The target was a DUF2188 domain-containing protein from Actinomycetes.

Target sequence: MEGDVETLYENQLWKNRVEGHQRAANTAKSRAEAVKTGRHMAKARRSVHTVRAEDGTVASRDDYRTSRRGVPLPLE

Starting antibody Fv, with VH and VL each numbered sequentially: VH: EVQLQQSGPELVKPGASVKISCKASGYTFTTHEINWMKQSPEKSLEWIGEIDPLDDKTTDNQKFKAKATLTVDKSSSTAYMQLKSLTSEDSAVYYCARLLDGYWGQGTSVTVSS VL: DIVLTQSPASLAVSLGQRATISCRASESLLKAGVNFLQWYQQKPGQPPKVLIYAASKLESGVPARFSGSGSGTDFSLNIHPVEEDDIAMYFCQQDVSDPDTFGGGTKLEIK

Predicted structure:
Amino acid sequence: MEGDVETLYENQLWKNRVEGHQRAANTAKSRAEAVKTGRHMAKARRSVHTVRAEDGTVASRDDYRTSRRGVPLPLE
Amino acid sequence: EVQLQQSGPELVKPGASVKISCKASGYTFTTHEINWMKQSPEKSLEWIGEIDPLDDKTTDNQKFKAKATLTVDKSSSTAYMQLKSLTSEDSAVYYCARLLDGYWGQGTSVTVSS
Amino acid sequence: DIVLTQSPASLAVSLGQRATISCRASESLLKAGVNFLQWYQQKPGQPPKVLIYAASKLESGVPARFSGSGSGTDFSLNIHPVEEDDIAMYFCQQDVSDPDTFGGGTKLEIK
């Protein structure tokens, strides 16, 4: 969905990507830093934050569209 | 509903260790990091560090690296913080939290007295 | 470490008036288009409660008489009109850079 944020590992860097953009919005060397940045982005955008593990599997999905504290979504 | 339930107050002597527990419920434990904070009697809040239950990796405030050890037990959905070599300066209320989403435990008072 | 300097340390306001609390950061808190600055309220015997995130965005269930403003290094929390329930300590907090840091706090009282 528009404005959704994905935190993922690609090319030896952690990245945050916004839906509809081909290039990452930002990068980090640690997962912890990237997740923090991505969650702030998703909260500020009132969007969904998807966080992937290093192996590409979905580790969490949180919906900030209607709740600023987040509502967990199915991992698929 | 998301809840973080901490263990009860501790009164201990200098030089001892304590282990504070933080039991999580209402969500899948591995999906969010647990942060730990210290609030001294003079009202300052300090971030101790965080642990990601997914991979057990921690990010520690260097100030507390020798004092605090963060662990998790996934089978019980519980995070732990061990404080060692306690002194009167360690007397404080300690909180666990899912900090970014604003879910805080009720706090654990640690009093170190001689 | 990023230092957050709050002022004033203590503030007494009459019911119905405006309270303004300042938080100044030693480095910019702006990253990825977002200010990594939160405001917390803490009442005695309770954990902190988030009021404002991303400098200006109101948390769920928080009354609209709370507002936040600022960007970069200078931030303010505004309470208008002040009510008795607002007697508490108030903290700013940054998480743009490790370690996370908190302001020294501002005690709000009713005069």

Every structure, gain, loss and tie described here was computed rather than measured.

## VH Asp55→Asn

The first variant changed VH Asp55, a CDR-H2 residue with no consistent target contact, to Asn. Predicted binding strength was higher than for the starting sequence.

Asn55 only grazed target Arg31, so the contacts did not explain the gain. This variant became the parent sequence, the best design so far and the base for further mutations.

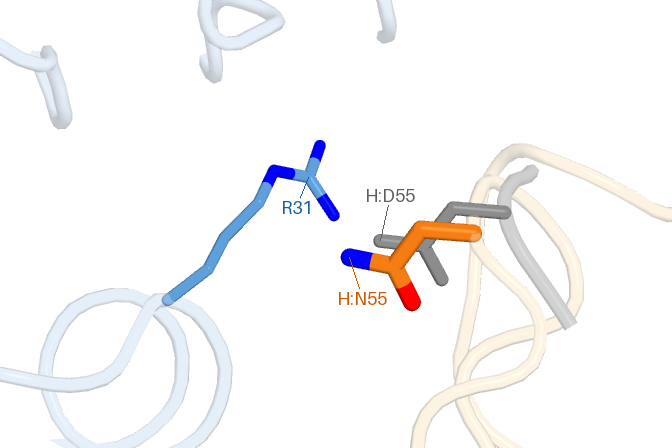
VH Asp55→Asn beside target Arg31, with the old side chain gray, the new one orange and the target residue blue. In every panel, a dashed line is a polar contact in that particular model; some don't hold up in repeat predictions, and the text doesn't count them.

## VL Tyr53→Arg

VL Tyr53, a framework residue lying against target Lys43 and Arg68, was changed to Arg. Relative to the parent sequence, the mutation was predicted to strongly disfavor complex formation.

No reliable pose emerged. A positive charge probably fitted poorly beside two basic target side chains, where an aromatic ring could lie comfortably. Tyr53 stayed.

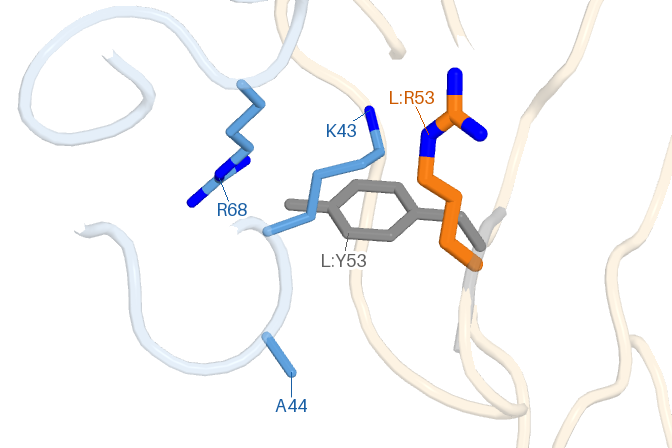
VL Tyr53→Arg laid onto the parent's pose, with target Lys43, Ala44 and Arg68.

## VH Leu100→Tyr

In CDR-H3, VH Leu100→Tyr replaced a side chain resting on Lys36, Arg39 and His40 of the target's helix. With this mutation, the modelled antibody appeared to bind far less tightly.

The complex could not be placed with confidence. The longer, rigid ring may have been too bulky for the space against the helix, and it was not kept.

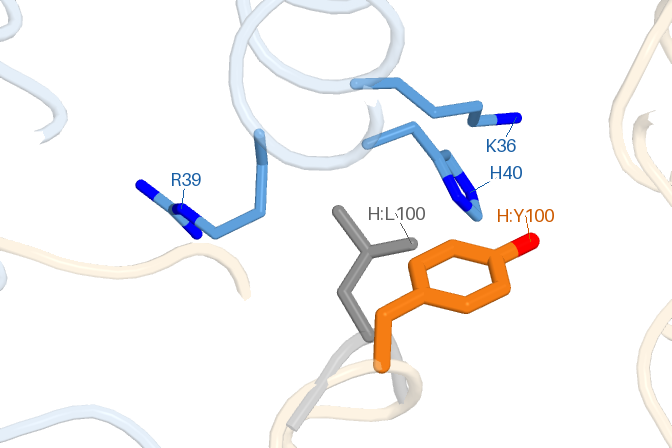
VH Leu100→Tyr laid onto the parent's pose, with target Lys36, Arg39 and His40.

## VH Leu54→Tyr

VH Leu54→Tyr altered a CDR-H2 residue that only brushed target Arg31, Ala53 and Ala59. The computed effect was favorable for binding.

Tyr54 packed against those same residues, and elsewhere VL Glu59 came to rest on target Arg69. The larger ring plausibly reached this patch more fully. The mutation joined Asn55 in the parent sequence.

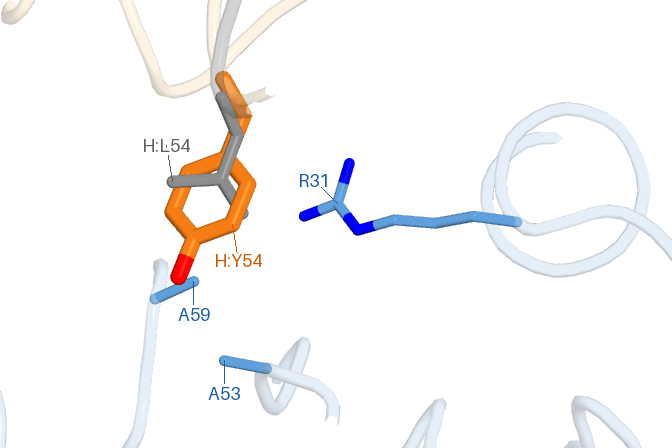
VH Leu54→Tyr with target Arg31, Ala53 and Ala59.

## VH Thr31→Ile and VL Tyr53→Arg

This variant combined VH Thr31→Ile, at a CDR-H1 position touching target Ser60, with VL Tyr53→Arg, which again removed the ring beside target Lys43 and Arg68. The pair was predicted to weaken binding greatly.

There was no dependable structure to inspect. Arg53 had caused a similar loss alone and could account for this one, leaving the effect of Ile31 unresolved. Neither was carried forward.

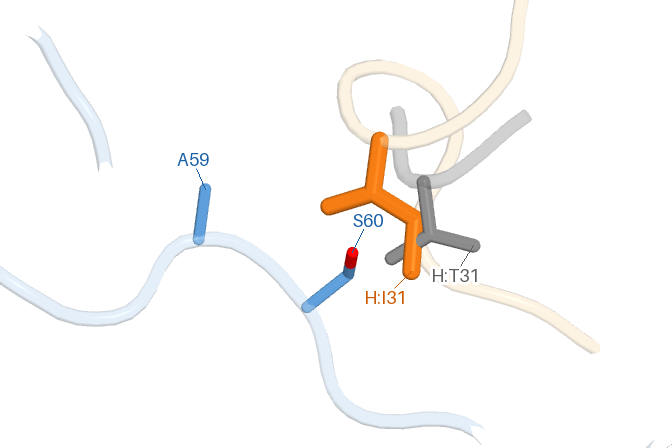
VH Thr31→Ile with target Ala59 and Ser60.

## VH Tyr54→Val

Next came VH Tyr54→Val, replacing the ring that covered target Arg31, Ala53 and Ala59. Binding dropped, according to the model.

Val54 retained only a faint contact with target Arg31 and was probably too short to span the patch. The parent sequence kept Tyr54.

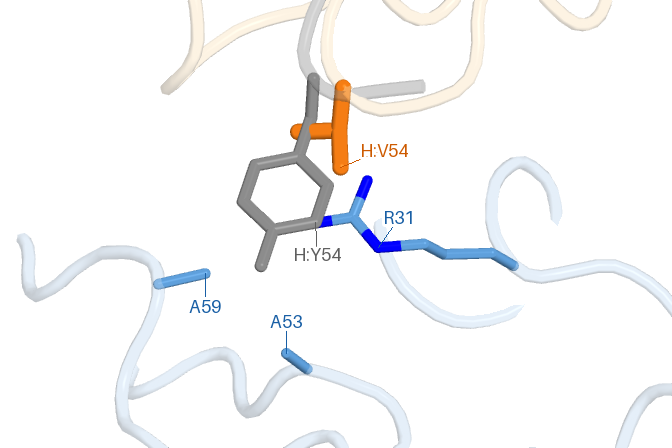
VH Tyr54→Val with target Arg31, Ala53 and Ala59.

## VH Leu100→Ile and VL Ala55→Gly

VH Leu100→Ile reshaped the side chain against target Lys36, Arg39 and His40, while VL Ala55→Gly trimmed a CDR-L2 residue with no lasting target contact. Predicted binding strength was higher than for the parent sequence.

Ile100 met the same helix residues, and its backbone hydrogen-bonded to target Lys43, as leucine's had in the starting design. Gly55 still made no stable contact. VH Asp101 regained packing on target Tyr64, as did VL Val34 on target Met41, while VL Glu59 lost its packing on target Arg69.

A subtle resettling of the loops may explain the gain, but neither mutation was tested alone. Both entered the parent sequence.

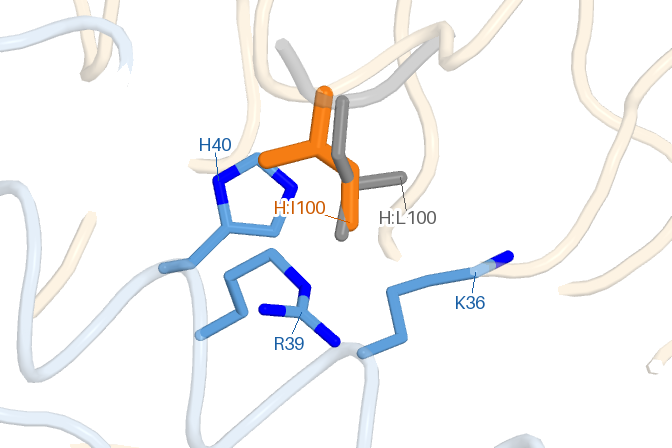
VH Leu100→Ile with target Lys36, Arg39 and His40.

## VL Asp95→Pro

In CDR-L3, VL Asp95→Pro replaced a residue that leaned on target Lys36 and His40 and hydrogen-bonded to the histidine. Relative to the parent sequence, complex formation was predicted to be much less favorable.

The binding pose was uncertain. Proline lacks a hydrogen-bonding side chain and restricts the backbone, so it may have both removed a polar contact and distorted the loop. Asp95 was retained.

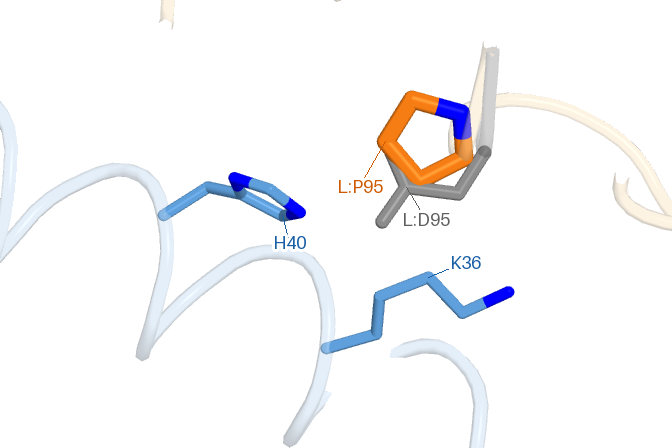
VL Asp95→Pro laid onto the parent's pose, with target Lys36 and His40.

## VH Tyr54→Leu

VH Tyr54→Leu restored the original residue where tyrosine lay on target Arg31, Ala53 and Ala59. With this reversion, the modelled antibody appeared to bind about as tightly.

Leu54 only skimmed target Arg31 and Ala59, so the contacts did not explain the tie. Tyrosine's earlier advantage may have depended on the surrounding sequence, which had since changed. The parent sequence remained as it was.

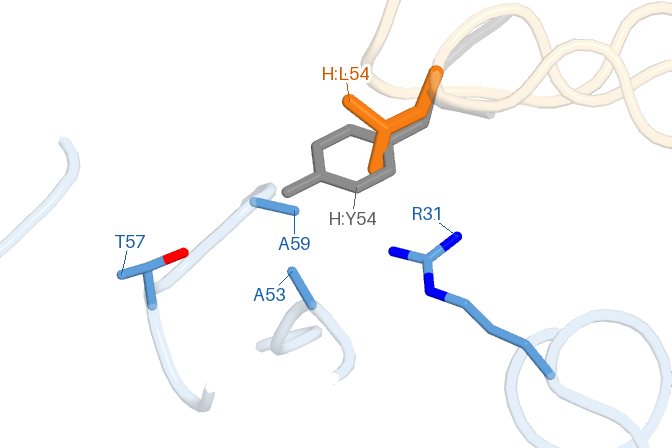
VH Tyr54→Leu with target Arg31, Ala53, Thr57 and Ala59.

## VH Ile100→Lys

VH Ile100→Lys changed the residue that sat against target Lys36, Arg39 and His40 and bonded through its backbone to target Lys43. The computed effect on binding was strongly unfavorable.

No trustworthy pose was found. Lysine probably brought a repelling charge into an already basic patch. Together with the tyrosine result, this suggested a preference for a medium-sized aliphatic side chain, and Ile100 stayed.

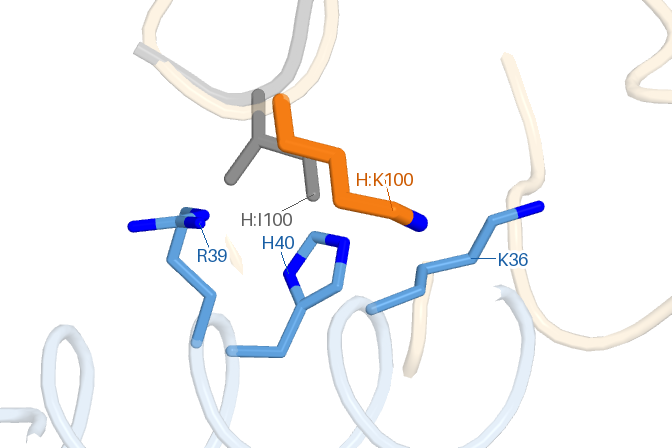
VH Ile100→Lys laid onto the parent's pose, with target Lys36, Arg39 and His40.

## VH Thr31→Ile

VH Thr31→Ile was now made alone, at the contact with Ser60 on a target strand. It was predicted to weaken binding.

Ile31 still touched target Ser60, but VH Tyr54 lost its packing against target Ala53. The larger, nonpolar side chain may have nudged the neighboring loop or suited the serine less well. Thr31 was kept.

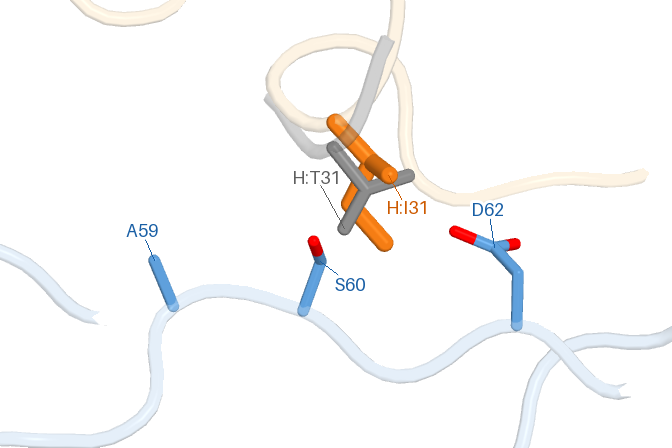
VH Thr31→Ile with target Ala59, Ser60 and Asp62.

## VH Tyr54→Lys

Another variant carried VH Tyr54→Lys, exchanging the ring on target Arg31, Ala53 and Ala59 for a flexible, charged chain. Binding fell sharply in the model.

Lys54 scarcely reached target Ala59, and VH Asp101 stopped packing on target Arg69. Since leucine had been tolerated, repulsion from target Arg31 was a likelier cause than loss of the ring alone. The mutation was discarded.

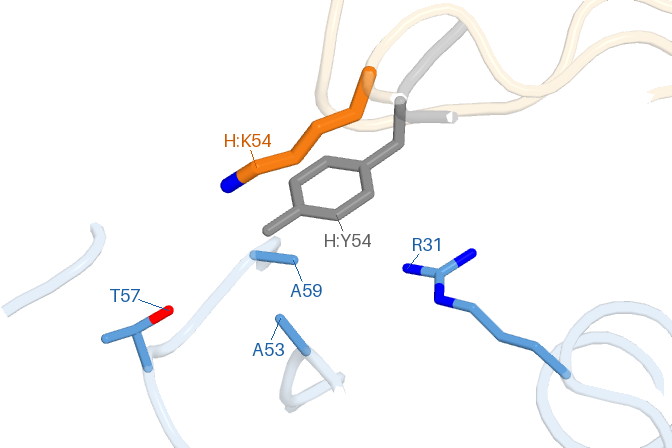
VH Tyr54→Lys with target Arg31, Ala53, Thr57 and Ala59.

## VL Leu58→Val and VL Ser60→Asn

VL Leu58→Val and VL Ser60→Asn were made together in CDR-L2. The leucine's backbone had hydrogen-bonded to target Arg68, which the serine touched only lightly. Predicted binding strength was roughly level with the parent sequence.

Val58 preserved the backbone bond, Asn60 remained a marginal contact, and VL Glu59 again packed on target Arg69. Neither altered side chain seemed to contribute much, and the pair was not adopted.

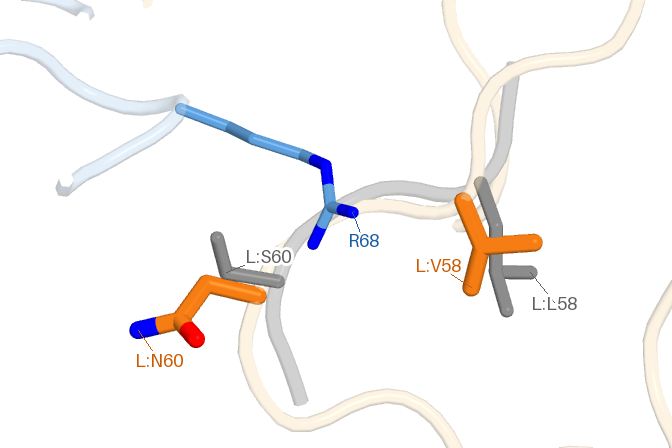
VL Leu58→Val and VL Ser60→Asn with target Arg68.

## VH Gly102→Asp

VH Gly102→Asp added a side chain to a CDR-H3 residue whose backbone hydrogen-bonded to target Arg69. Relative to the parent sequence, it was predicted to leave complex formation essentially unaffected.

Asp102 kept that bond but formed no salt bridge with the arginine. A nearby opposite charge apparently was not enough to help. Gly102 remained.

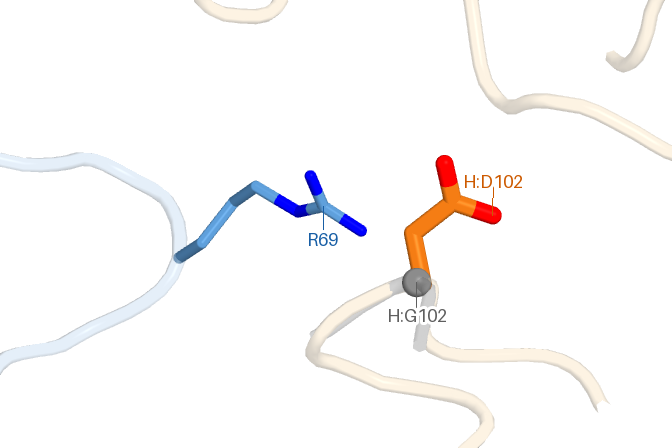
VH Gly102→Asp with target Arg69.

## VH Asp101→Met and VL Glu59→Tyr

VH Asp101→Met in CDR-H3 was paired with VL Glu59→Tyr in CDR-L2. The aspartate had packed against target Tyr64 and Arg69, hydrogen-bonding to the former and, through its backbone, to the latter. The glutamate had formed a salt bridge with target Lys43. With both mutations, the modelled antibody appeared to bind far less tightly.

The pose shifted, leaving Met101 just brushing target Gly70 and Pro72, and Tyr59 against target Val71. VH Tyr54 lost its packing on target Ala53, VH Ile100 its packing on target Arg39, and VH Gly102 its bond to target Arg69. Removing two acidic residues from a basic surface probably unseated the antibody, though their separate effects were unknown. Neither mutation was kept.

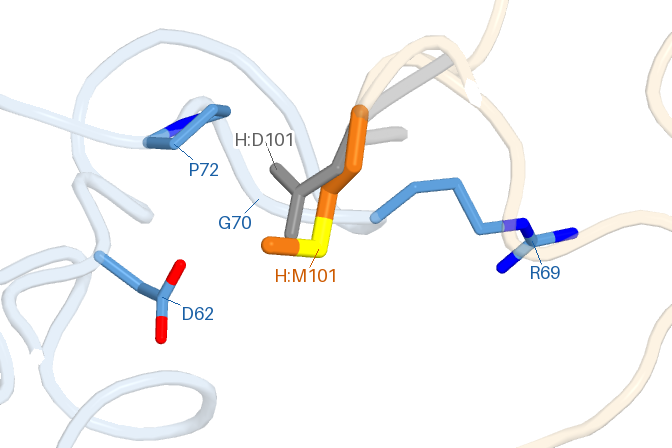
VH Asp101→Met with target Asp62, Arg69, Gly70 and Pro72, the parent antibody laid onto the variant's pose.

## The resulting design

The best design carried VH Leu54→Tyr, Asp55→Asn and Leu100→Ile, together with VL Ala55→Gly. It was predicted to bind far better than the starting antibody, with a confidently modelled interface.

Final sequence: VH: EVQLQQSGPELVKPGASVKISCKASGYTFTTHEINWMKQSPEKSLEWIGEIDPYNDKTTDNQKFKAKATLTVDKSSSTAYMQLKSLTSEDSAVYYCARLIDGYWGQGTSVTVSS VL: DIVLTQSPASLAVSLGQRATISCRASESLLKAGVNFLQWYQQKPGQPPKVLIYAGSKLESGVPARFSGSGSGTDFSLNIHPVEEDDIAMYFCQQDVSDPDTFGGGTKLEIK

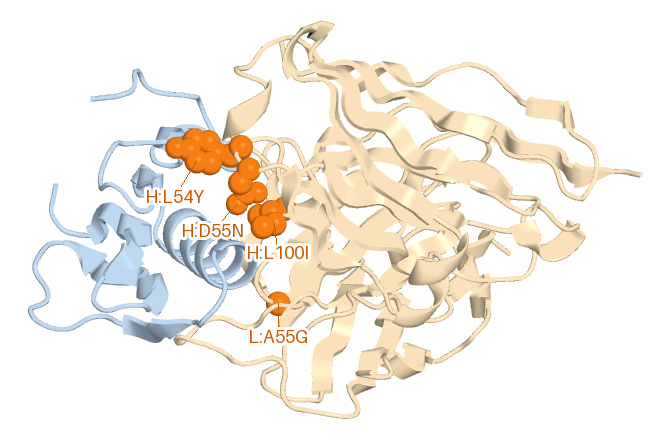
The final complex, with the target pale blue, the antibody pale orange and the side chains that differ from the start as orange spheres.

## What the predictions favored

The predictions favored acidic and uncharged residues against this largely basic site. On the target's helix, they preferred a medium-sized aliphatic residue at VH 100 and retained the hydrogen-bonding VL Asp95 and aromatic VL Tyr53. Beside target Arg31, they favored a large uncharged residue at VH 54, either Tyr or, in the final background, Leu. Asn was preferred to Asp at VH 55, and Thr to Ile at VH 31.

The best model also kept VH Asp101 against target Tyr64 and Arg69, and VL Glu59 paired with target Lys43. Other contacts went untested, including salt bridges from VH Asp52 to target Arg31, VL Lys31 to target Glu33, and VL Asp98 and Asp100 to target Lys36. The backbone contacts at VL 58 and VH 102 tolerated the side chains tried.

The predictions argued against positive charge at VH 54, VH 100 or VL 53, a short side chain at VH 54, a bulky ring at VH 100, proline at VL 95, and replacing VH Asp101 and VL Glu59 together.